Client: The target is an IDEAL domain-containing protein from Clostridiaceae: MARKIIKDTKYCQIFSQGKMLDEEYTYCIERIFVKAKDREEIRFSLYKDTVMTPQRYIPRSLDVTEEELIELIKQAIENSVFSKEFIKNLNELLNQKQSKN

The starting antibody Fv is: VH: EVQLQESGPSLVKPSQTLSLTCSVTGDSISGGQWSWIRKFPGNKLEYMGYIDYDGETYYHPSLKSRISITRDTSKNQHYLQLSSVTTEDTATYYCANRLLAYWGEGTLVTVSA VL: DIVLTQSPATLSVTPGDSVSLSCRASQSIVIFLHWYQQKSHESPRLLIKYIKRLHSGIPSRFSGSGSGTDFTLSINSVETEDFGMYFCQQTMNKPSTFGGGTKLEIK

A model of the two together, with the target as the first chain:
């Protein structure tokens, strides 16, 4: 099945987005293909509606592989970066979305 | 300050197409996400769907065969079309942003023979 | 679809009373519950998002609590401008759905 490309830049292709809008900002988690690295990564990105440009990309996203993201989550749990309430909610969210599949 | 205003006919005959306009002032619709919600007699609210700034749409499954949400960024307006209406479509129709923080004043549409 | 059941349907109180309005979901909606107020002849307005986060400009006498399937909107010392309809909404799953509402009215 051919993938839809949402955006194609010099650096990457963006295939999918999870979006949260808050006022003039759009917070995203995106699946990207990084051209120079020849691999897929997960991008945490920010876009802003400005007077001149709607949805302007705000530079310096965090781009990581899924393996790196799982390691970061493990480290965050082990070092108490996440509250117990956050971990409970994340676990329930994952259970609810997985059980629907 | 963002303001939304619905406009369109208040009376529609069965089997016709209901067409409403949402006019947005105080912000550009090129950057936002814009929704339609309706409130039936008896205070039942239904989320109908939205259009994103990039033109992508979502529609409530029960309406998917009859609903169209579109926009005209040059006029700063977005539109609802609901085809093949029946008296069960009588409701107050609201436009809002997707987060439902800003709502229009609402417009009552009566579907009656 | 996720069904939200609000109770009571009507709550009659005197200004100054403290009240709690219930919203129950047919399945877990985690934190994806939001509360709206609609006064007579007005549009709905957002009160609380994500169970307990008060929207900008909403008085602190409003608060939210709960988790999973059972949620509560609390009004500490009801004021005359608080009478009207209150709705909960879930955004956990599409289609997003609303509860049937609770009417808060003067005794």
């Amino acid at each position: 099945m051919a993938r839809k490309i949402i955006k194609d830049t010099k650096y990457c292709q963006i295939f999918s987005q999870g979006k949260m809008l808050d006022e003039e900002y759009t917070y995203c988690i995106e699946r990207i293909f990084v051209k120079a690295k020849d691999r897929e990564e997960i991008r945490f990105s920010l876009y802003k509606d400005t007077v001149m440009t709607p949805q302007r990309y705000i530079p310096r996203s965090l781009d990581v592989t899924e393996e790196e993201l799982i390691e970061l989550i493990k480290q965050a749990i082990e070092n108490s970066v996440f509250s117990k309430e956050f971990i409970k909610n994340l676990n329930e969210l994952l259970n609810q979305k997985q059980s629907k599949n | 300050e963002v303001q939304l205003q619905e406009s369109g006919p208040s009376l529609v005959k069965p089997s016709q197409t209901l067409s409403l306009t949402c006019s947005v002032t105080g912000d550009s619709i090129s950057g936002g996400q814009w929704s339609w919600i309706r409130k039936f007699p008896g205070n039942k609210l239904e989320y109908m769907g939205y259009i994103d700034y990039d033109g992508e749409t979502y529609y409530h499954p029960s309406l998917k065969s009859r609903i169209s949400i579109t926009r005209d960024t040059s006029k700063n307006q977005h539109y609802l079309q609901l085809s093949s209406v029946t008296t069960e479509d009588t409701a107050t129709y609201y436009c809002a942003n997707r987060l439902l923080a800003y709502w229009g004043e609402g417009t009552l549409v009566t579907v009656s023979a | 679809d996720i069904v939200l059941t609000q109770s009571p349907a009507t709550l009659s109180v005197t200004p100054g009373d403290s009240v709690s309005l219930s919203c129950r979901a047919s399945q877990s909606i985690v934190i994806f519950l939001h509360w709206y107020q609609q006064k007579s002849h007005e549009s709905p307005r957002l009160l609380i998002k994500y169970i307990k986060r008060l929207h900008s400009g909403i008085p602190s006498r409003f608060s939210g609590s709960g988790s999973g399937t059972d949620f509560t909107l609390s009004i500490n010392s009801v004021e005359t401008e608080d009478f009207g309809m209150y709705f909960c909404q879930q955004t956990m799953n599409k289609p997003s759905t609303f509860g049937g509402g609770t009417k808060l009215e003067i005794k």

Consultant: The structures and binding effects here are computed predictions, so experiments might show something different.

Client: Numbering sequentially along each chain, with H: for heavy, L: for light and no prefix for the target, what do H:L99M and L:V30A do?

Consultant: Predicted affinity falls, so the starting design remains our template. H:Leu99 rests against Leu21, and L:Val30 against helix residues Asn89 and Glu92. Both replacements only graze the target, and hydrogen bonds to Gln55 and Glu23 disappear elsewhere. Looser packing at either site could be responsible.

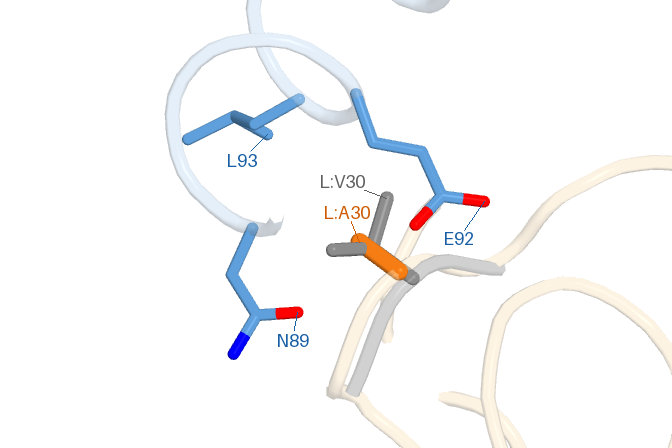
L:V30A is shown beside Asn89, Glu92 and Leu93, with the old side chain gray, the new one orange and target residues blue. These views use one predicted model apiece and draw its polar contacts as dashes; a bond that most other predictions lack is treated as absent in the text.

Client: What about H:S30L with L:I31P?

Consultant: The pair is predicted to be very harmful. H:Ser30 originally touches Pro54, and L:Ile31 touches Asn89, but the mutant cannot be placed reliably on the target. Proline may distort its loop, though there are no dependable new contacts to judge by.

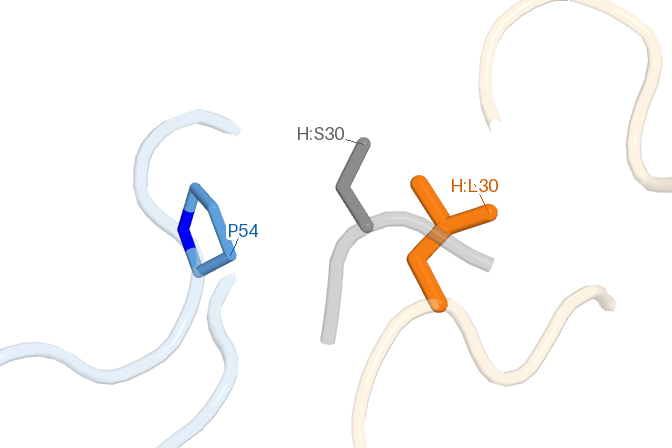
H:S30L is shown with Pro54.

Client: And H:Y102H alone?

Consultant: It is predicted to be harmless, with no real gain, so the template stays. Histidine hydrogen-bonds to Glu23 as tyrosine does, suggesting that either polar ring can serve this carboxylate.

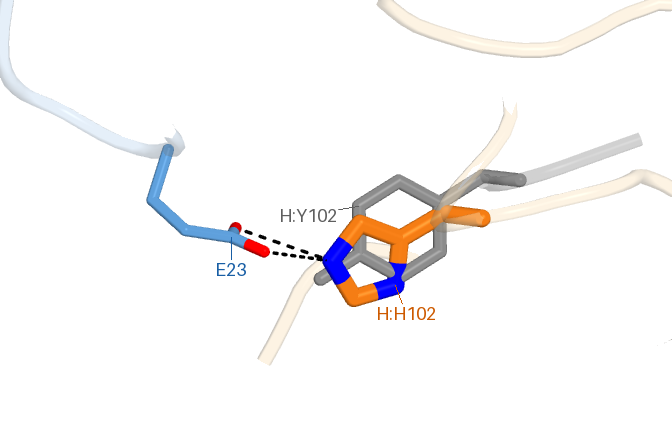
H:Y102H is shown beside Glu23.

Client: How do L:F32L and L:Y50R fare?

Consultant: Predicted affinity is about the same, and neither is kept. Leucine gives up the packing of L:Phe32 against Leu93, while arginine, like L:Tyr50, only brushes Met20. Elsewhere, new hydrogen bonds to Lys19 and Gln96 may offset those lost to Gln55 and Glu23.

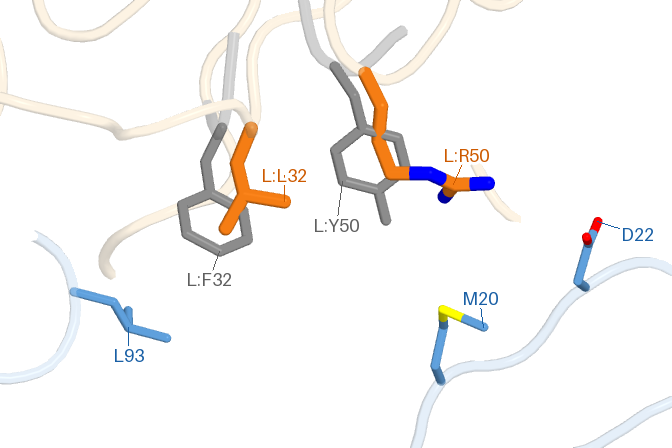
L:F32L and L:Y50R appear with Met20, Asp22 and Leu93.

Client: What happens with H:L99Q and L:V30I?

Consultant: Predicted affinity rises, and this design becomes the template. H:Gln99 still lies against Leu21, and its amide adds a hydrogen bond to that residue's backbone. L:Ile30, one carbon larger than valine, keeps Asn89 and Glu92 and reaches hydrophobic Leu93. Either mutation could drive the gain, which comes despite lost packing by L:Ile31 and L:Phe32 and a broken salt bridge between L:Lys52 and Glu85.

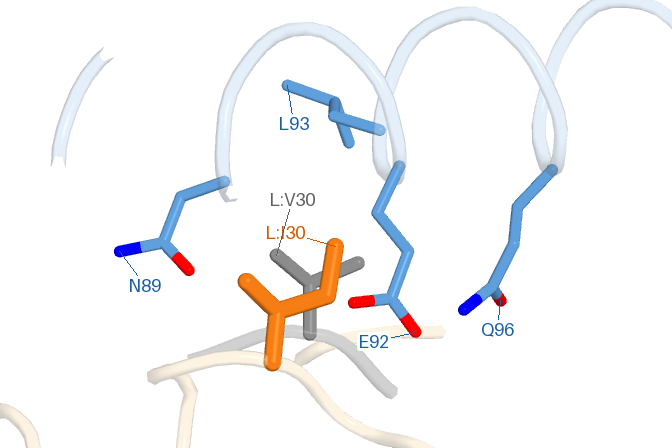
L:V30I is shown with Asn89, Glu92, Leu93 and Gln96.

Client: What about H:Q99H with L:S28F?

Consultant: That is a poorer predicted binder. H:His99 touches Leu21 without bonding to its backbone. L:Phe28 trades serine's hydrogen bond to Glu92 for packing, and a nonpolar ring plausibly suits that carboxylate less than a hydroxyl does. The two effects cannot be separated here.

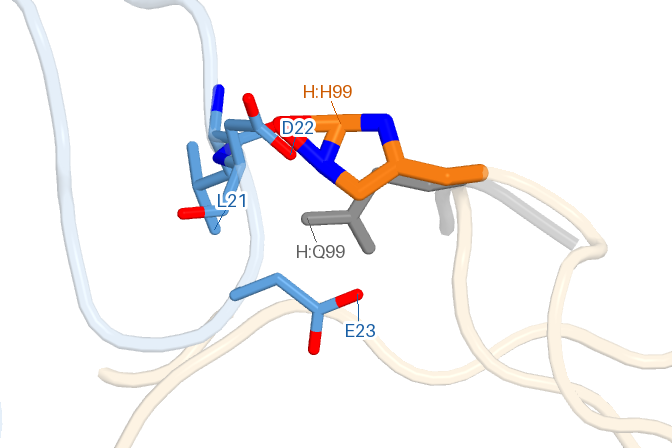
H:Q99H appears beside Leu21, Asp22 and Glu23.

Client: And H:G31A, H:Q99R and L:S28W together?

Consultant: Predicted affinity is lower. H:Ala31 meets Asp49 but loses glycine's backbone hydrogen bond to Gln55. H:Arg99 keeps the bond to Leu21's backbone without the packing, and L:Trp28 loses the bond to Glu92. Both designs with an aromatic replacing L:Ser28 share that loss, which hints that it matters, though neither isolates it.

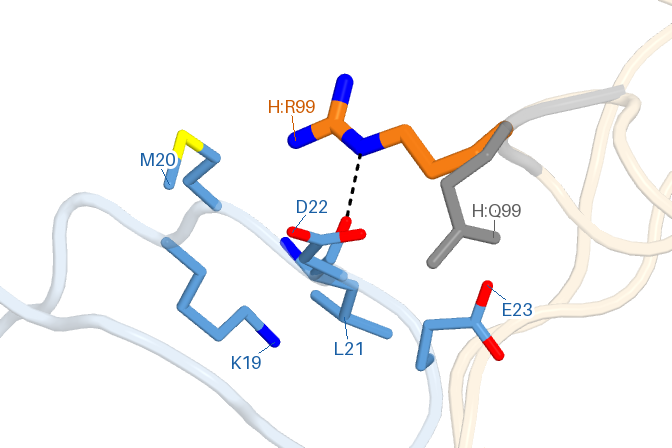
H:Q99R is shown along the stretch from Lys19 to Glu23.

Client: What comes of L:I30L, L:I31T and L:H55N?

Consultant: Predicted affinity falls sharply. Yet L:Leu30 covers the same helix residues as isoleucine, L:Thr31 still only skims Asn89, and position L:55 has no lasting contact either way. H:Tyr102 loses its bond to Glu23, but an earlier design tolerates that, so the contacts don't explain so large a drop.

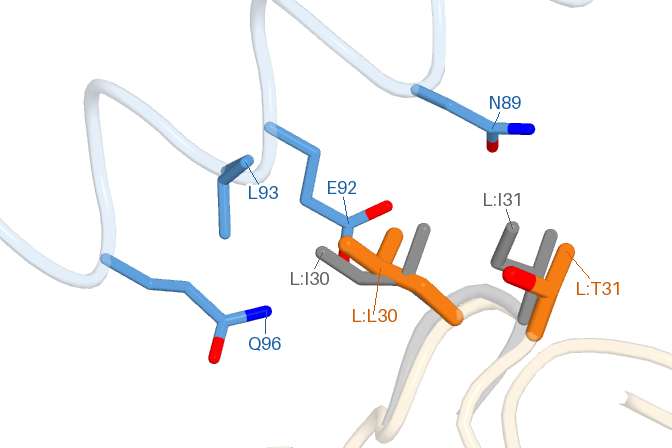
L:I30L and L:I31T appear with Asn89, Glu92, Leu93 and Gln96.

Client: What does H:Q99W do by itself?

Consultant: It is predicted to be harmless, and the template keeps glutamine. Tryptophan preserves the packing against Leu21 but drops the backbone hydrogen bond. That suggests the bond is dispensable, at least when a large side chain covers Leu21.

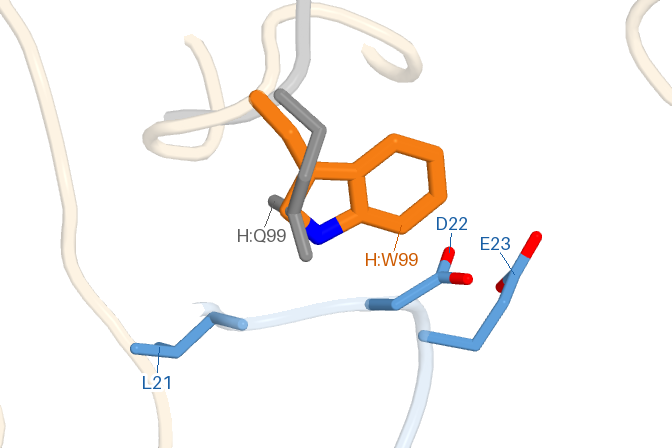
H:Q99W is shown with Leu21, Asp22 and Glu23.

Client: And H:Q33E?

Consultant: This mutation is predicted to be helpful and joins the template. Glutamate has nearly the shape of glutamine and stays against Leu21, while its negative charge adds a salt bridge to Lys19. That pairing probably outweighs two apparent costs: positively charged H:Arg98 now sits near Lys19, and H:Gln99 loses its bond to Leu21's backbone.

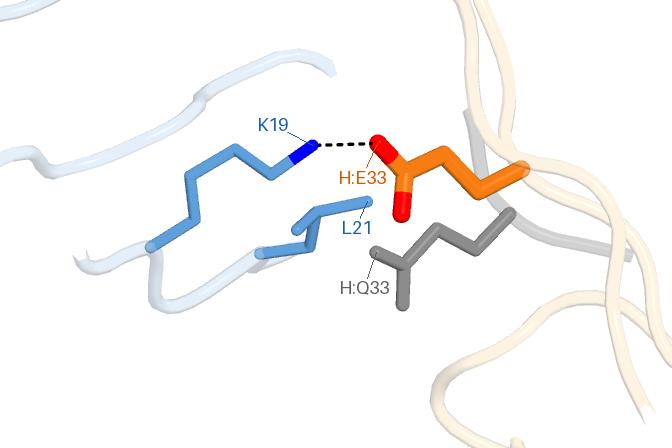
H:Q33E appears beside Lys19 and Leu21.

Client: How about H:Q99G, H:Y102H and L:F32Y?

Consultant: The design is a poorer predicted binder. Lacking a side chain, H:Gly99 lets go of Leu21, and elsewhere H:Asp52 loses its salt bridge to Lys19. Those losses are the likelier causes, since H:His102 retains the Glu23 contacts and L:Tyr32, like phenylalanine in this template, hardly reaches Leu93.

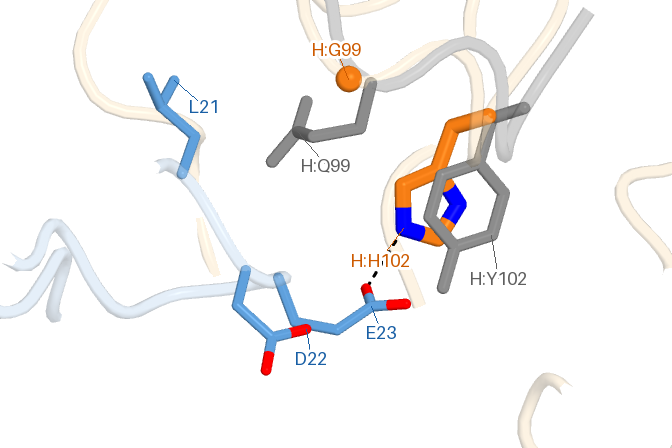
H:Y102H and H:Q99G are shown with Leu21, Asp22 and Glu23.

Client: What does L:I31L change?

Consultant: Predicted affinity is essentially unchanged, so isoleucine stays. Both isomers only graze Asn89, which probably leaves their different branching little to affect.

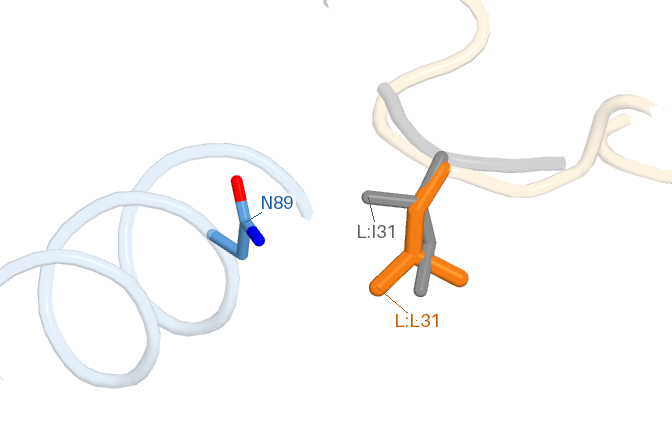
L:I31L is shown near Asn89.

Client: What about H:S28K, H:D52E and H:A101Q?

Consultant: Predicted affinity is higher, and all three enter the template. Where alanine makes no stable contact, H:Gln101 nestles against Asp22 and Glu23, hydrogen-bonding to Asp22 and to the backbone of Glu23. H:Glu52 maintains aspartate's salt bridge to Lys19, and H:Lys28, like serine, stays unengaged. The glutamine's reach is the most visible explanation, but no design tests it alone.

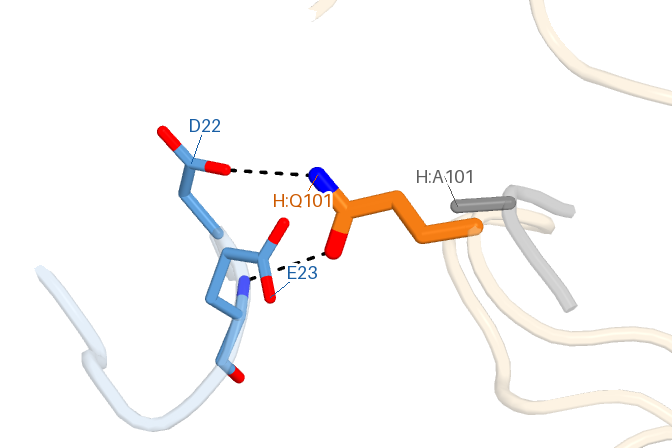
H:A101Q appears with Asp22 and Glu23.

Client: And H:I29S with L:M92F?

Consultant: Together they are predicted to be harmful. H:Ser29 loses isoleucine's packing against Asp49, and H:Tyr53 gives up its hydrogen bonds to Asp49 and Gln55 while gaining contact with Pro54. L:Phe92 holds Gln96 and Lys97 but misses Leu93, perhaps because a rigid ring follows the helix less readily than flexible methionine. Either site could account for the decline.

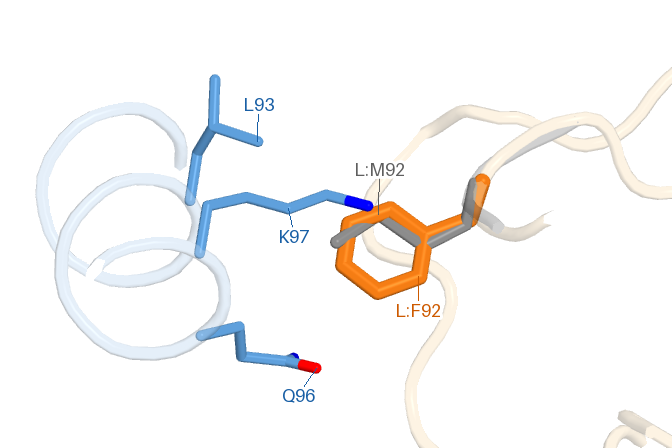
L:M92F is shown beside Leu93, Gln96 and Lys97.

Client: How do H:K28L, H:E56Q and L:H55K fare?

Consultant: Predicted affinity falls, so none is adopted. Neutral H:Gln56 cannot keep glutamate's salt bridge to Lys4, and H:Tyr53 loses its packing against Asp49. Position H:28 still has no stable contact, and L:55 only brushes Glu23 before and after, making the missing negative charge the leading suspect.

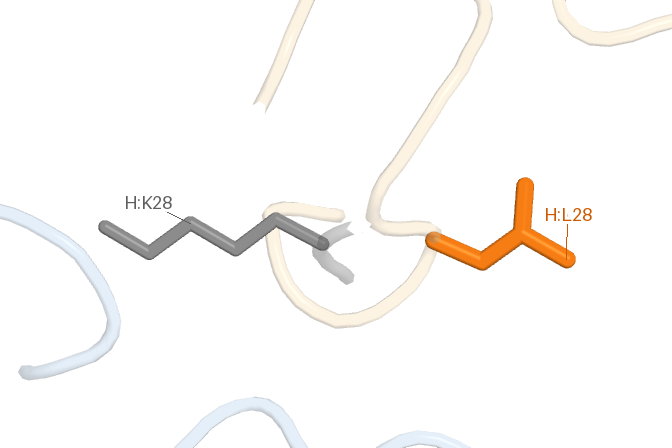
H:K28L is shown with the old binder laid onto the new pose and no target residue close enough to draw.

Client: Which design is best overall?

Consultant: The template carrying H:S28K, H:Q33E, H:D52E, H:L99Q, H:A101Q and L:V30I. It is a far better predicted binder than the start, with a confidently modelled interface.

Its sequence is: VH: EVQLQESGPSLVKPSQTLSLTCSVTGDKISGGEWSWIRKFPGNKLEYMGYIEYDGETYYHPSLKSRISITRDTSKNQHYLQLSSVTTEDTATYYCANRQLQYWGEGTLVTVSA VL: DIVLTQSPATLSVTPGDSVSLSCRASQSIIIFLHWYQQKSHESPRLLIKYIKRLHSGIPSRFSGSGSGTDFTLSINSVETEDFGMYFCQQTMNKPSTFGGGTKLEIK

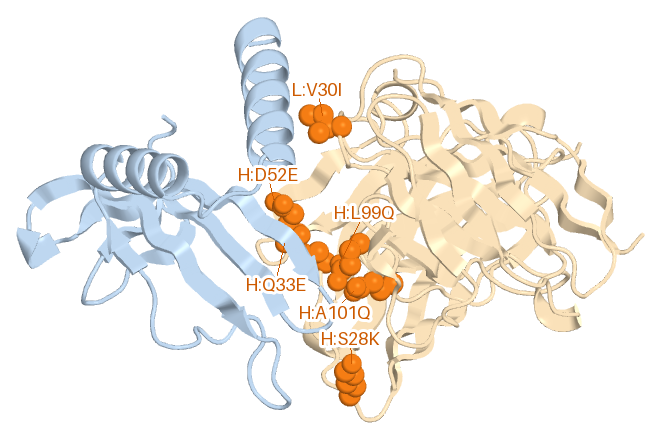
The final complex is shown with the target pale blue, the binder pale orange and side chains that differ from the start as orange spheres.

Client: What does this target want from a binder?

Consultant: The predictions favor acidic side chains facing its lysines: H:Glu33 and H:Glu52 at Lys19, and H:Asp54 and H:Glu56 at Lys4. Among these, only H:Glu33 has its benefit isolated. They also favor a side chain at H:99 that covers Leu21, such as glutamine or tryptophan, and hydrogen-bond donors at H:101 and H:102 for Asp22 and Glu23, with L:Arg53 also pairing with Asp22. H:Ile29 and H:Tyr53 supply bulk against Asp49.

On the helix, they favor hydrophobic L:Ile30 and L:Met92 around Leu93, flanked by polar L:Ser28 and L:Asn93 bonding to Glu92 and Lys97.

The cautions come from combined mutations and are less certain. The predictions lean against aromatics at L:28, phenylalanine at L:92, neutralizing H:Glu56, and very small side chains at H:29, H:99 or L:30. They lean most strongly against H:S30L with L:I31P, and against L:I30L with L:I31T and L:H55N.